Designing a minibinder against a bacterial CoA-binding domain-containing protein

The target is a bacterial CoA-binding domain-containing protein, and the sequence used here may represent just one of its domains. The binding site is made largely of loops, with helical residues alongside.

Target sequence: METVAVLGASPKRERYSHQAIMLLQKHGHRVIPVNPGHDMIDGIAVARSLSMISEAVDTVTVYVAPAHLDSQLGALKTLQPRRVIFNPGAEHPEAMRALAAQGIAVEAACTLVMLRTGQYDQD

Starting minibinder, 72 residues: QLSIEEQLEQLEEDYQLQLQQIEEAFEEDEDDTEEEKREKRRQVRKHKRMRRRRYERERRELRRELRRERRR

Predicted starting complex, target first:
Amino acid sequence: METVAVLGASPKRERYSHQAIMLLQKHGHRVIPVNPGHDMIDGIAVARSLSMISEAVDTVTVYVAPAHLDSQLGALKTLQPRRVIFNPGAEHPEAMRALAAQGIAVEAACTLVMLRTGQYDQD
Amino acid sequence: QLSIEEQLEQLEEDYQLQLQQIEEAFEEDEDDTEEEKREKRRQVRKHKRMRRRRYERERRELRRELRRERRR
């Protein structure tokens, strides 16, 4: 069981970040949706930014385009998750290198596929 | 336990899912300038190309394995 921040969370059911919230919860994880434009998604309180998270986070799964990540990279470094997963389209090589330099595990992978295939949980 | 044939089907489904996620990540906004729209389209092509190359490599490996099994 992890605490997982979903950066770029969406209230729209057809969005993959929304599906990720639901599947992560189904797998027993605590989910913190992160979106500057919403207060609640499906009854879950939303953080407006990574800097508003006051608890330890194990994984940040990224669904924002690279240009939108630039403004949150500092907060991501401060948060110090064990791991950051960059979903398809979100890959940001400079950010990935910067996070890896701080000892944060970085993956370019689809969180939904990782959950379905049993590859999400790492020892 | 999935057969190699089932693994090939799953690989393609995962690939199609990832292509759709790339399109979603760069979805055009009504406030986008023409330059921003062109950049988003460039990024979609770049990311899809990367995923396609990975998919084709993995597919070739599974198809080679399937041929070995069928020669038994």

The binder's first helix supplies most of the starting interface. At one end, its D14 forms a salt bridge with target R116. The middle lies across target Y16, P88 and G89, and just past the other end binder E27 pairs with target R15. From the second helix, binder H47 and R51 reach target E91.

All structures and rankings here are computed, and none has been tested by experiment. Each mutant is made from the current lead, meaning the best design so far, and is compared with it.

1. F26H ranks higher than the starting design and becomes the current lead. At the end of the first helix, the phenylalanine lay against target A65, P66 and G89. Histidine gives up P66 but hydrogen bonds to the G89 backbone. Binder H47 also gains a bond to that backbone, and binder I22 now touches the same glycine. Glycine leaves its main chain accessible, which probably suits a polar ring.

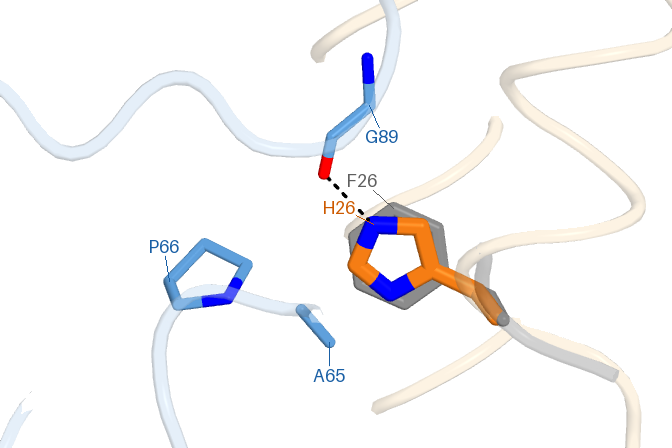
The F26H change, with the old side chain in gray, the new one in orange and target A65, P66 and G89 in blue. The close-ups each come from a single predicted structure, whose polar contacts are dashed; only those that persist from model to model count as bonds in the text.

2. E24Y ranks far lower. The glutamate, late in the first helix, rests against target R15 and Y16 and hydrogen bonds to the Y16 backbone. Tyrosine keeps both neighbors but loses the bond, and binder H47 loses its bond to target G89. Ring packing seems a poor substitute for that polar anchor.

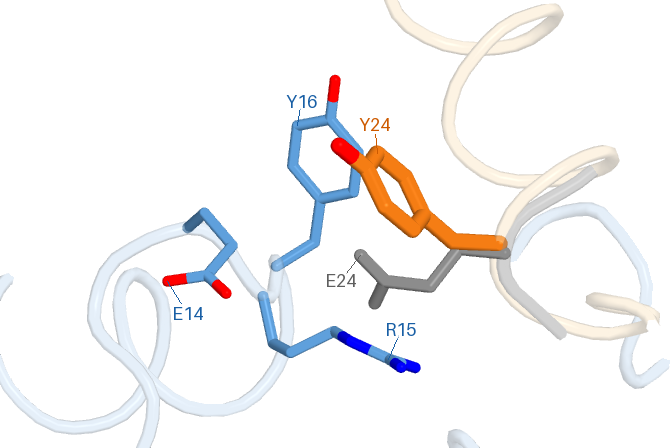
E24Y beside target E14, R15 and Y16.

3. Q18L/E24Y is predicted to be severely damaging. In the current lead, binder Q18 sits mid-helix against target P88 and C110. The mutant cannot be placed reliably on the target, so its contacts are unknown. E24Y does badly alone, and leucine at 18 does not rescue it.

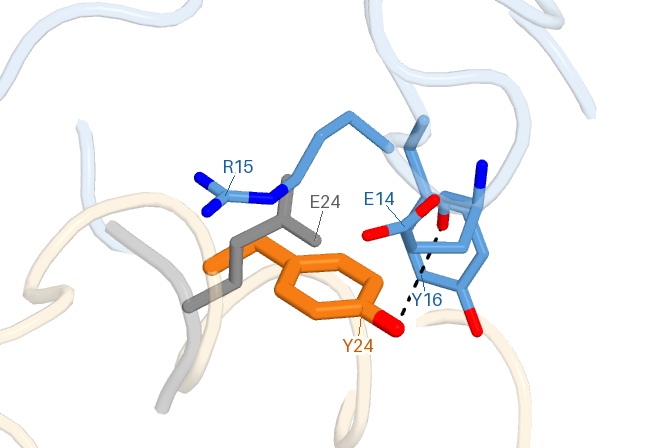
The E24Y change of this pair, with target E14, R15 and Y16.

4. Q18H/Q21F ranks far below the current lead. These binder glutamines lie a turn apart and share target P88, with Q18 also touching target C110 and Q21 touching target Y16. Two rigid rings may be hard to fit there, but no trustworthy model of the complex emerges, and neither change can be singled out.

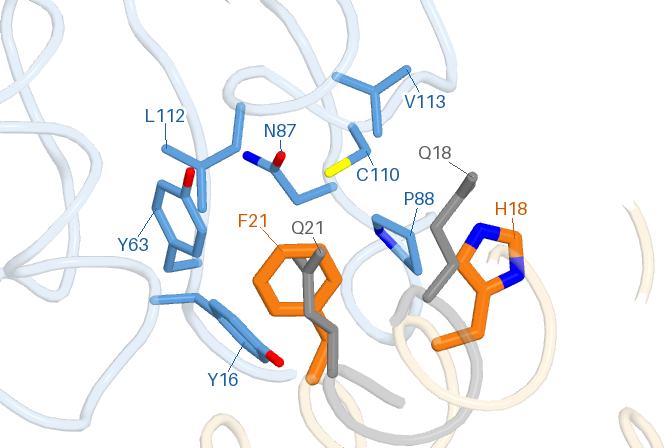
Q18H/Q21F among target residues including Y16, P88 and C110.

5. With D14Q, the design ranks much lower. Glutamine still touches target V113, but a neutral amide cannot keep the aspartate's salt bridge to target R116. Binder Q10 also leaves R116, binder Q18 leaves target C110, and binder H47 loses its bond to target G89. In return, binder L17 reaches C110 and binder R51 recovers its starting salt bridge to target E91, which the current lead lacks. The broken charge pair at 14 is the likeliest cause.

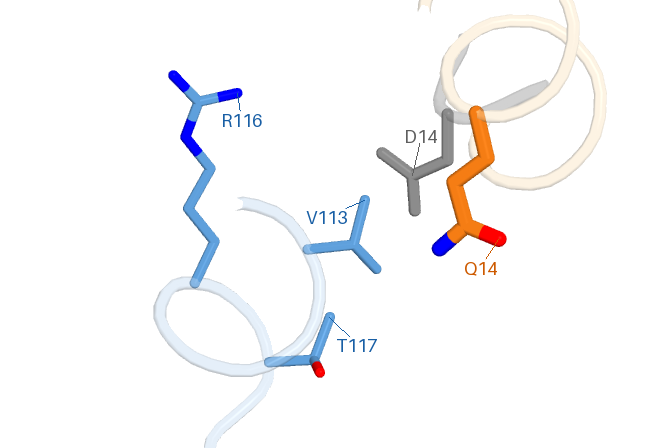
D14Q next to target V113, R116 and T117.

6. Q21S is predicted to be highly damaging. The glutamine spans target Y16 and P88, whereas the serine mutant has no dependable bound arrangement. This lead may need the longer side chain to stay seated, though there are no new contacts to check that against.

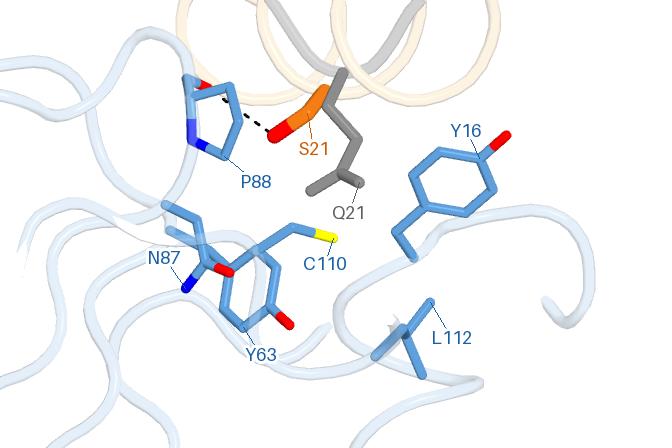
Q21S with nearby target residues, including Y16, Y63 and P88.

7. D14E ranks far lower. The binder's new glutamate keeps the charge and the contact with target V113, yet the salt bridge to target R116 disappears. The losses at binder Q10, Q18 and H47 repeat those of D14Q, as does the recovered R51 bridge. Charge alone is apparently not enough, since one extra methylene seems to misplace the carboxylate.

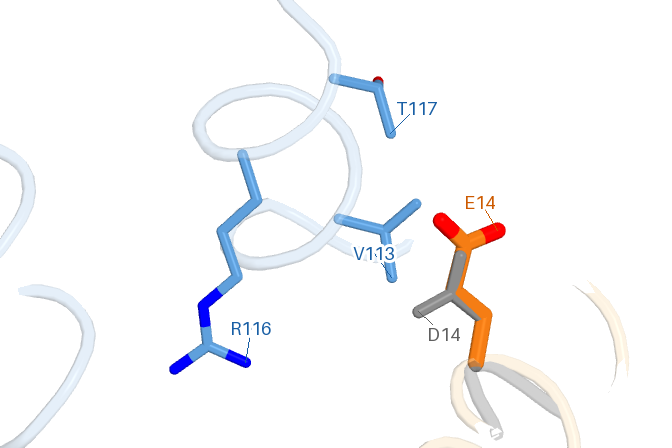
D14E alongside target V113, R116 and T117.

8. The prediction for E24W is one of heavy damage. Glutamate fitted against target R15 and Y16, but with tryptophan the binder's position is uncertain. An indole cannot accept a backbone hydrogen bond as a carboxylate does, so the problem may be the same as with tyrosine.

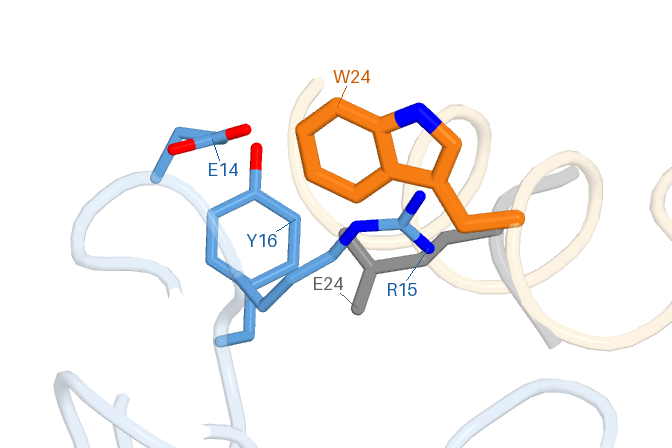
E24W near target E14, R15 and Y16.

9. A25E/H26Y ranks much lower. Binder A25 touched only target G89, while glutamate adds target V64 and A65 and bonds to the A65 backbone. Tyrosine preserves the histidine's contacts. Elsewhere, binder E24 and R51 gain interactions, while binder Q10 leaves target R116 and binder I22 leaves G89. The contacts do not explain so large a drop, although partly burying a new charge could be costly.

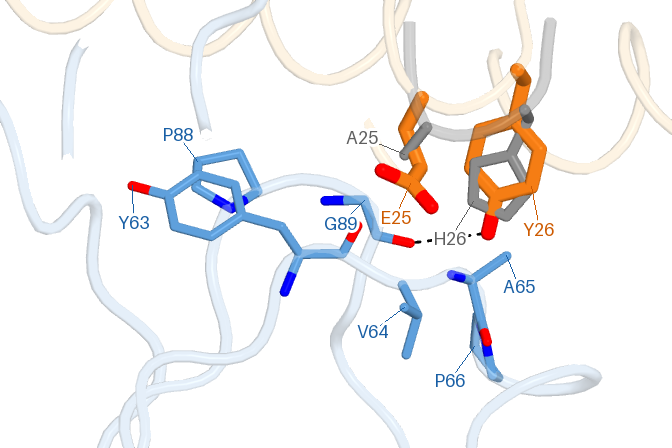
A25E/H26Y with target residues including V64, A65 and G89.

10. E24Q/H26Y is predicted to be strongly damaging. Glutamine retains the bond to the target Y16 backbone and adds one to the target E14 backbone, while its own main chain bonds to target R15. Tyrosine again keeps the histidine's contacts. However, binder Q10 leaves target R116, and target G89 loses its contact with binder I22 and its bond from binder H47. H26Y is shared with the previous mutant but is not tested alone, so the cause remains open.

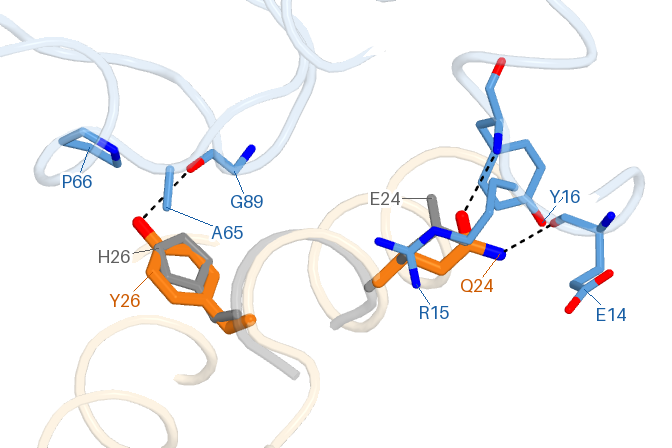
E24Q/H26Y with target E14, R15, Y16, A65, P66 and G89.

11. I22L ranks far beneath the current lead. The isoleucine, in the first helix, covers target P88 and G89, and the leucine mutant yields no reliable complex. The two side chains are the same size, which suggests that the position of the branch matters against this loop.

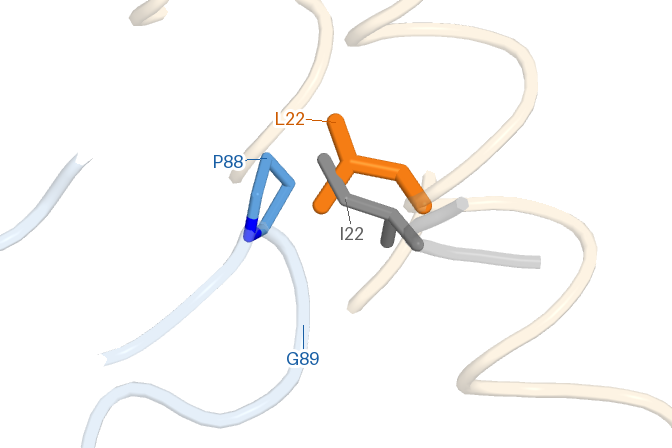
I22L beside target P88 and G89.

12. Q20A/A25M is predicted to be advantageous, and both changes join F26H in the current lead. Alanine at 20 touches target Y16, as the glutamine did. Methionine at 25 extends the old G89 contact to target Y63, V64, A65 and A90. Binder R51 gains target P88 and the E91 salt bridge, while binder I22 slips off G89. A flexible, nonpolar chain filling the space between two target loops is a plausible explanation, though the changes are not tested separately.

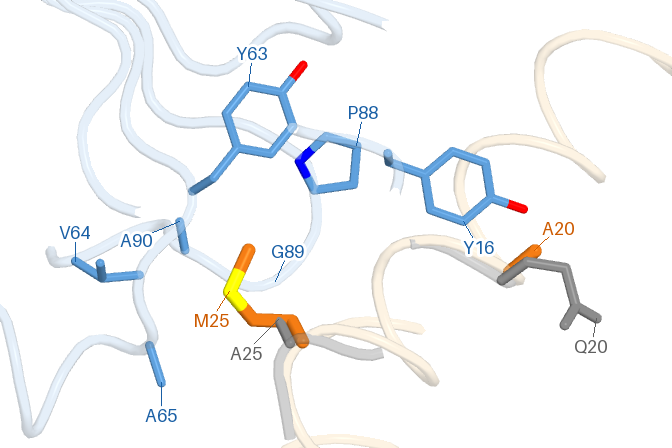
Q20A/A25M among target residues including Y16, Y63, V64, A65 and A90.

13. E24Y, made on this new lead, ranks lower. Here the glutamate has a salt bridge to target R15 as well as its bond to the target Y16 backbone. Tyrosine loses both and merely leans on Y16, from which binder A20 withdraws. New bonds from binder R51 to the backbone of target F86 and A109 evidently do not compensate.

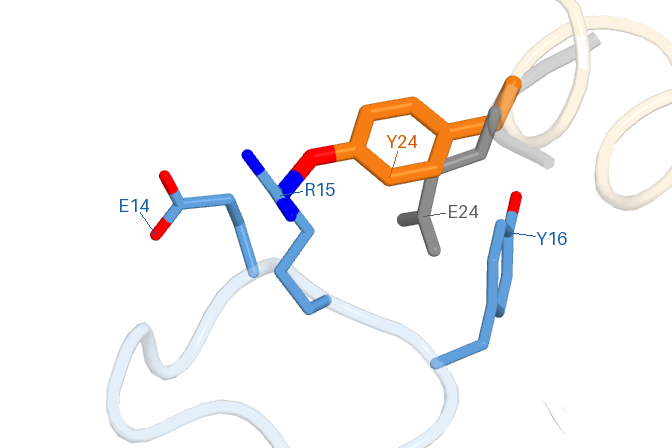
E24Y shown with target E14, R15 and Y16.

14. Q18I/Q21L is predicted to be damaging. Leucine keeps the contacts of binder Q21 with target Y16 and P88, while isoleucine at 18 holds P88 but loses target C110. Either that loss or the removal of the polar amides could be responsible.

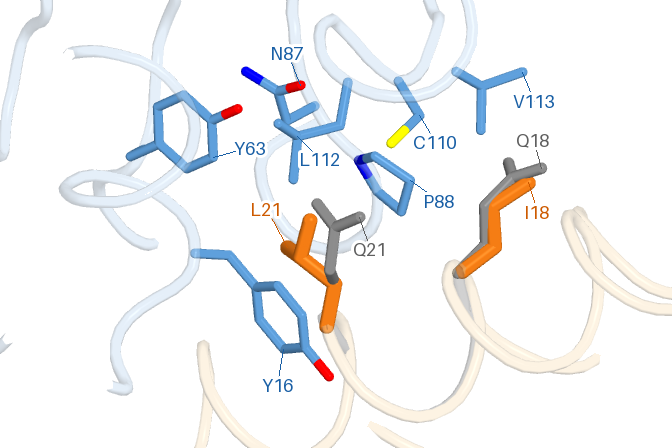
Q18I/Q21L amid target residues including Y16, P88 and C110.

15. L17K ranks below the current lead. The leucine, midway along the first helix, lies against target Y16. Lysine only grazes it, and binder A20 loses its Y16 contact too. A charged side chain that favors solvent probably covers this aromatic residue less well.

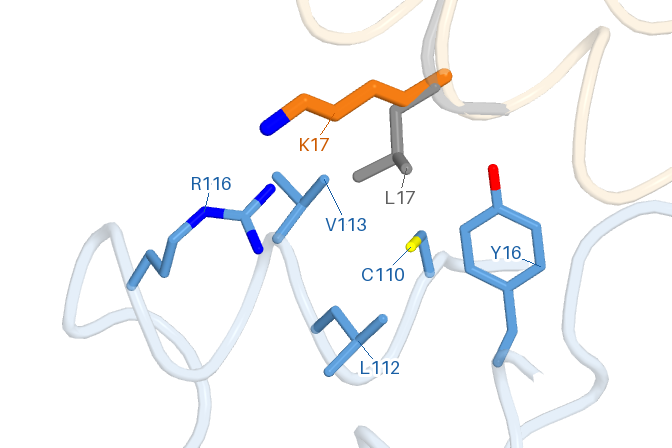
L17K with target residues including Y16, C110 and R116.

16. R51W ranks higher and is carried into the current lead. From the second helix, the arginine touched target P88 and formed a salt bridge with target E91. Tryptophan keeps P88, hydrogen bonds to E91 and spreads onto target strand residues A108 and A109. Binder I22 also regains target G89. The indole appears to suit this spot by covering small nonpolar residues while still offering the glutamate a donor.

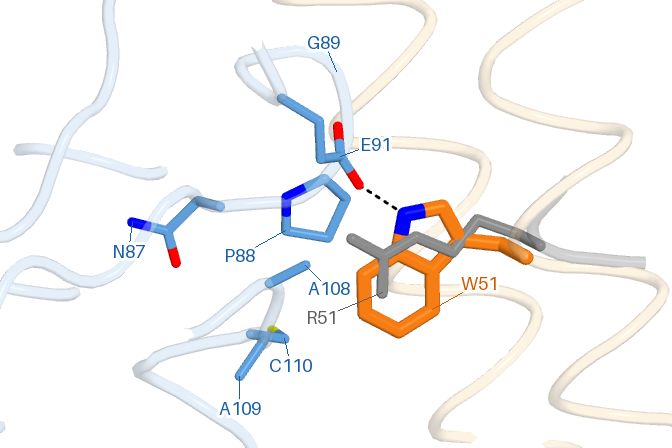
R51W among target residues including P88, E91, A108 and A109.

17. L17I is predicted to be tolerated, ranking about level, and the current lead keeps its leucine. Isoleucine trades the packing against target Y16 for glancing contacts with target Y16, C110 and R116. Loosening the Y16 contact thus seems affordable, so the lysine's penalty may owe more to its charge.

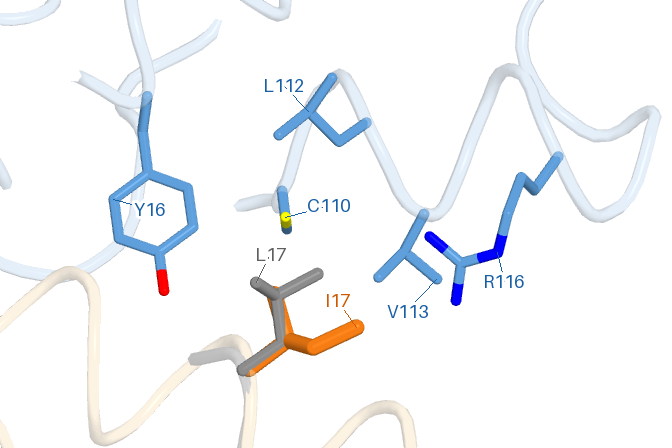
L17I near target residues including Y16, C110 and R116.

18. Q21S leaves the ranking essentially unchanged and is not adopted. Serine touches target Y16 and P88, just as the glutamine does. The same change was highly damaging in mutant 6, before Q20A/A25M and R51W were present. The broader interface may now hold the binder in place with less help from position 21.

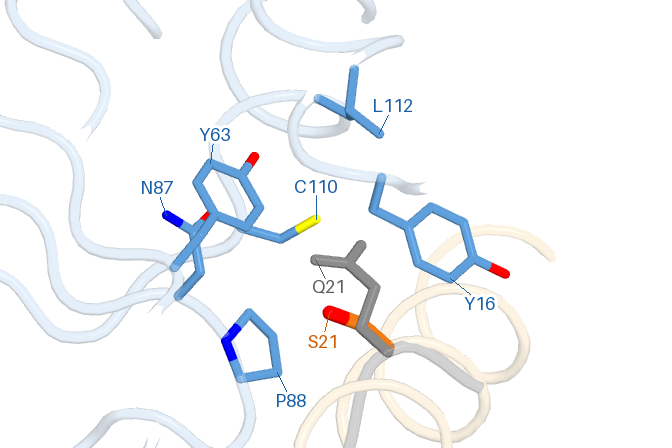
Q21S shown with target residues including Y16, N87 and P88.

The best design overall is mutant 16, which carries Q20A/A25M/F26H/R51W. It ranks far higher than the starting design, and its interface is predicted with confidence.

Final sequence: QLSIEEQLEQLEEDYQLQLAQIEEMHEEDEDDTEEEKREKRRQVRKHKRMWRRRYERERRELRRELRRERRR

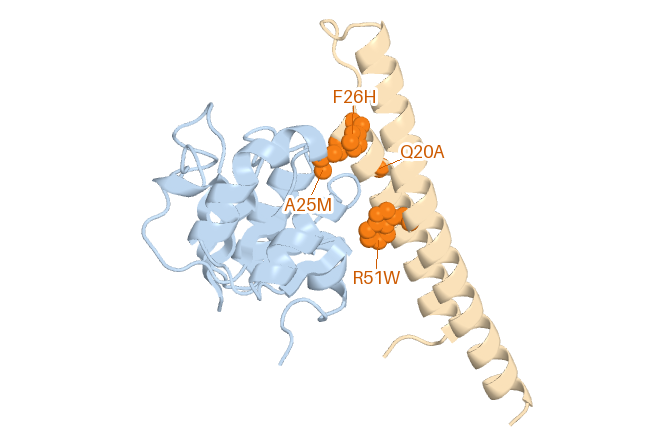
The whole final complex, with the target in pale blue, the binder in pale orange and the side chains that differ from the start as orange spheres.

The predictions favor a binder whose first helix is held by two acidic anchors: aspartate at 14 for target R116, and glutamate at 24 for target R15 and the Y16 backbone. Around target P88 and G89, they favor isoleucine at 22, histidine at 26 for a backbone hydrogen bond, and methionine at 25, which is tested only together with alanine at 20. On the second helix, tryptophan at 51 covers target A108 and A109 and joins binder H47 in bonding to target E91.

Binder position 17 accepts either leucine or isoleucine. Glutamines are the safest choice at 18 and 21, with serine at 21 tolerated only in the more developed interface. The predictions argue against lengthening binder D14, placing an aromatic ring at 24, putting lysine at 17 or leucine at 22, and replacing both central glutamines with rings or aliphatic chains. They also disfavor tyrosine at 26 combined with either A25E or E24Q, even though those mutants add hydrogen bonds.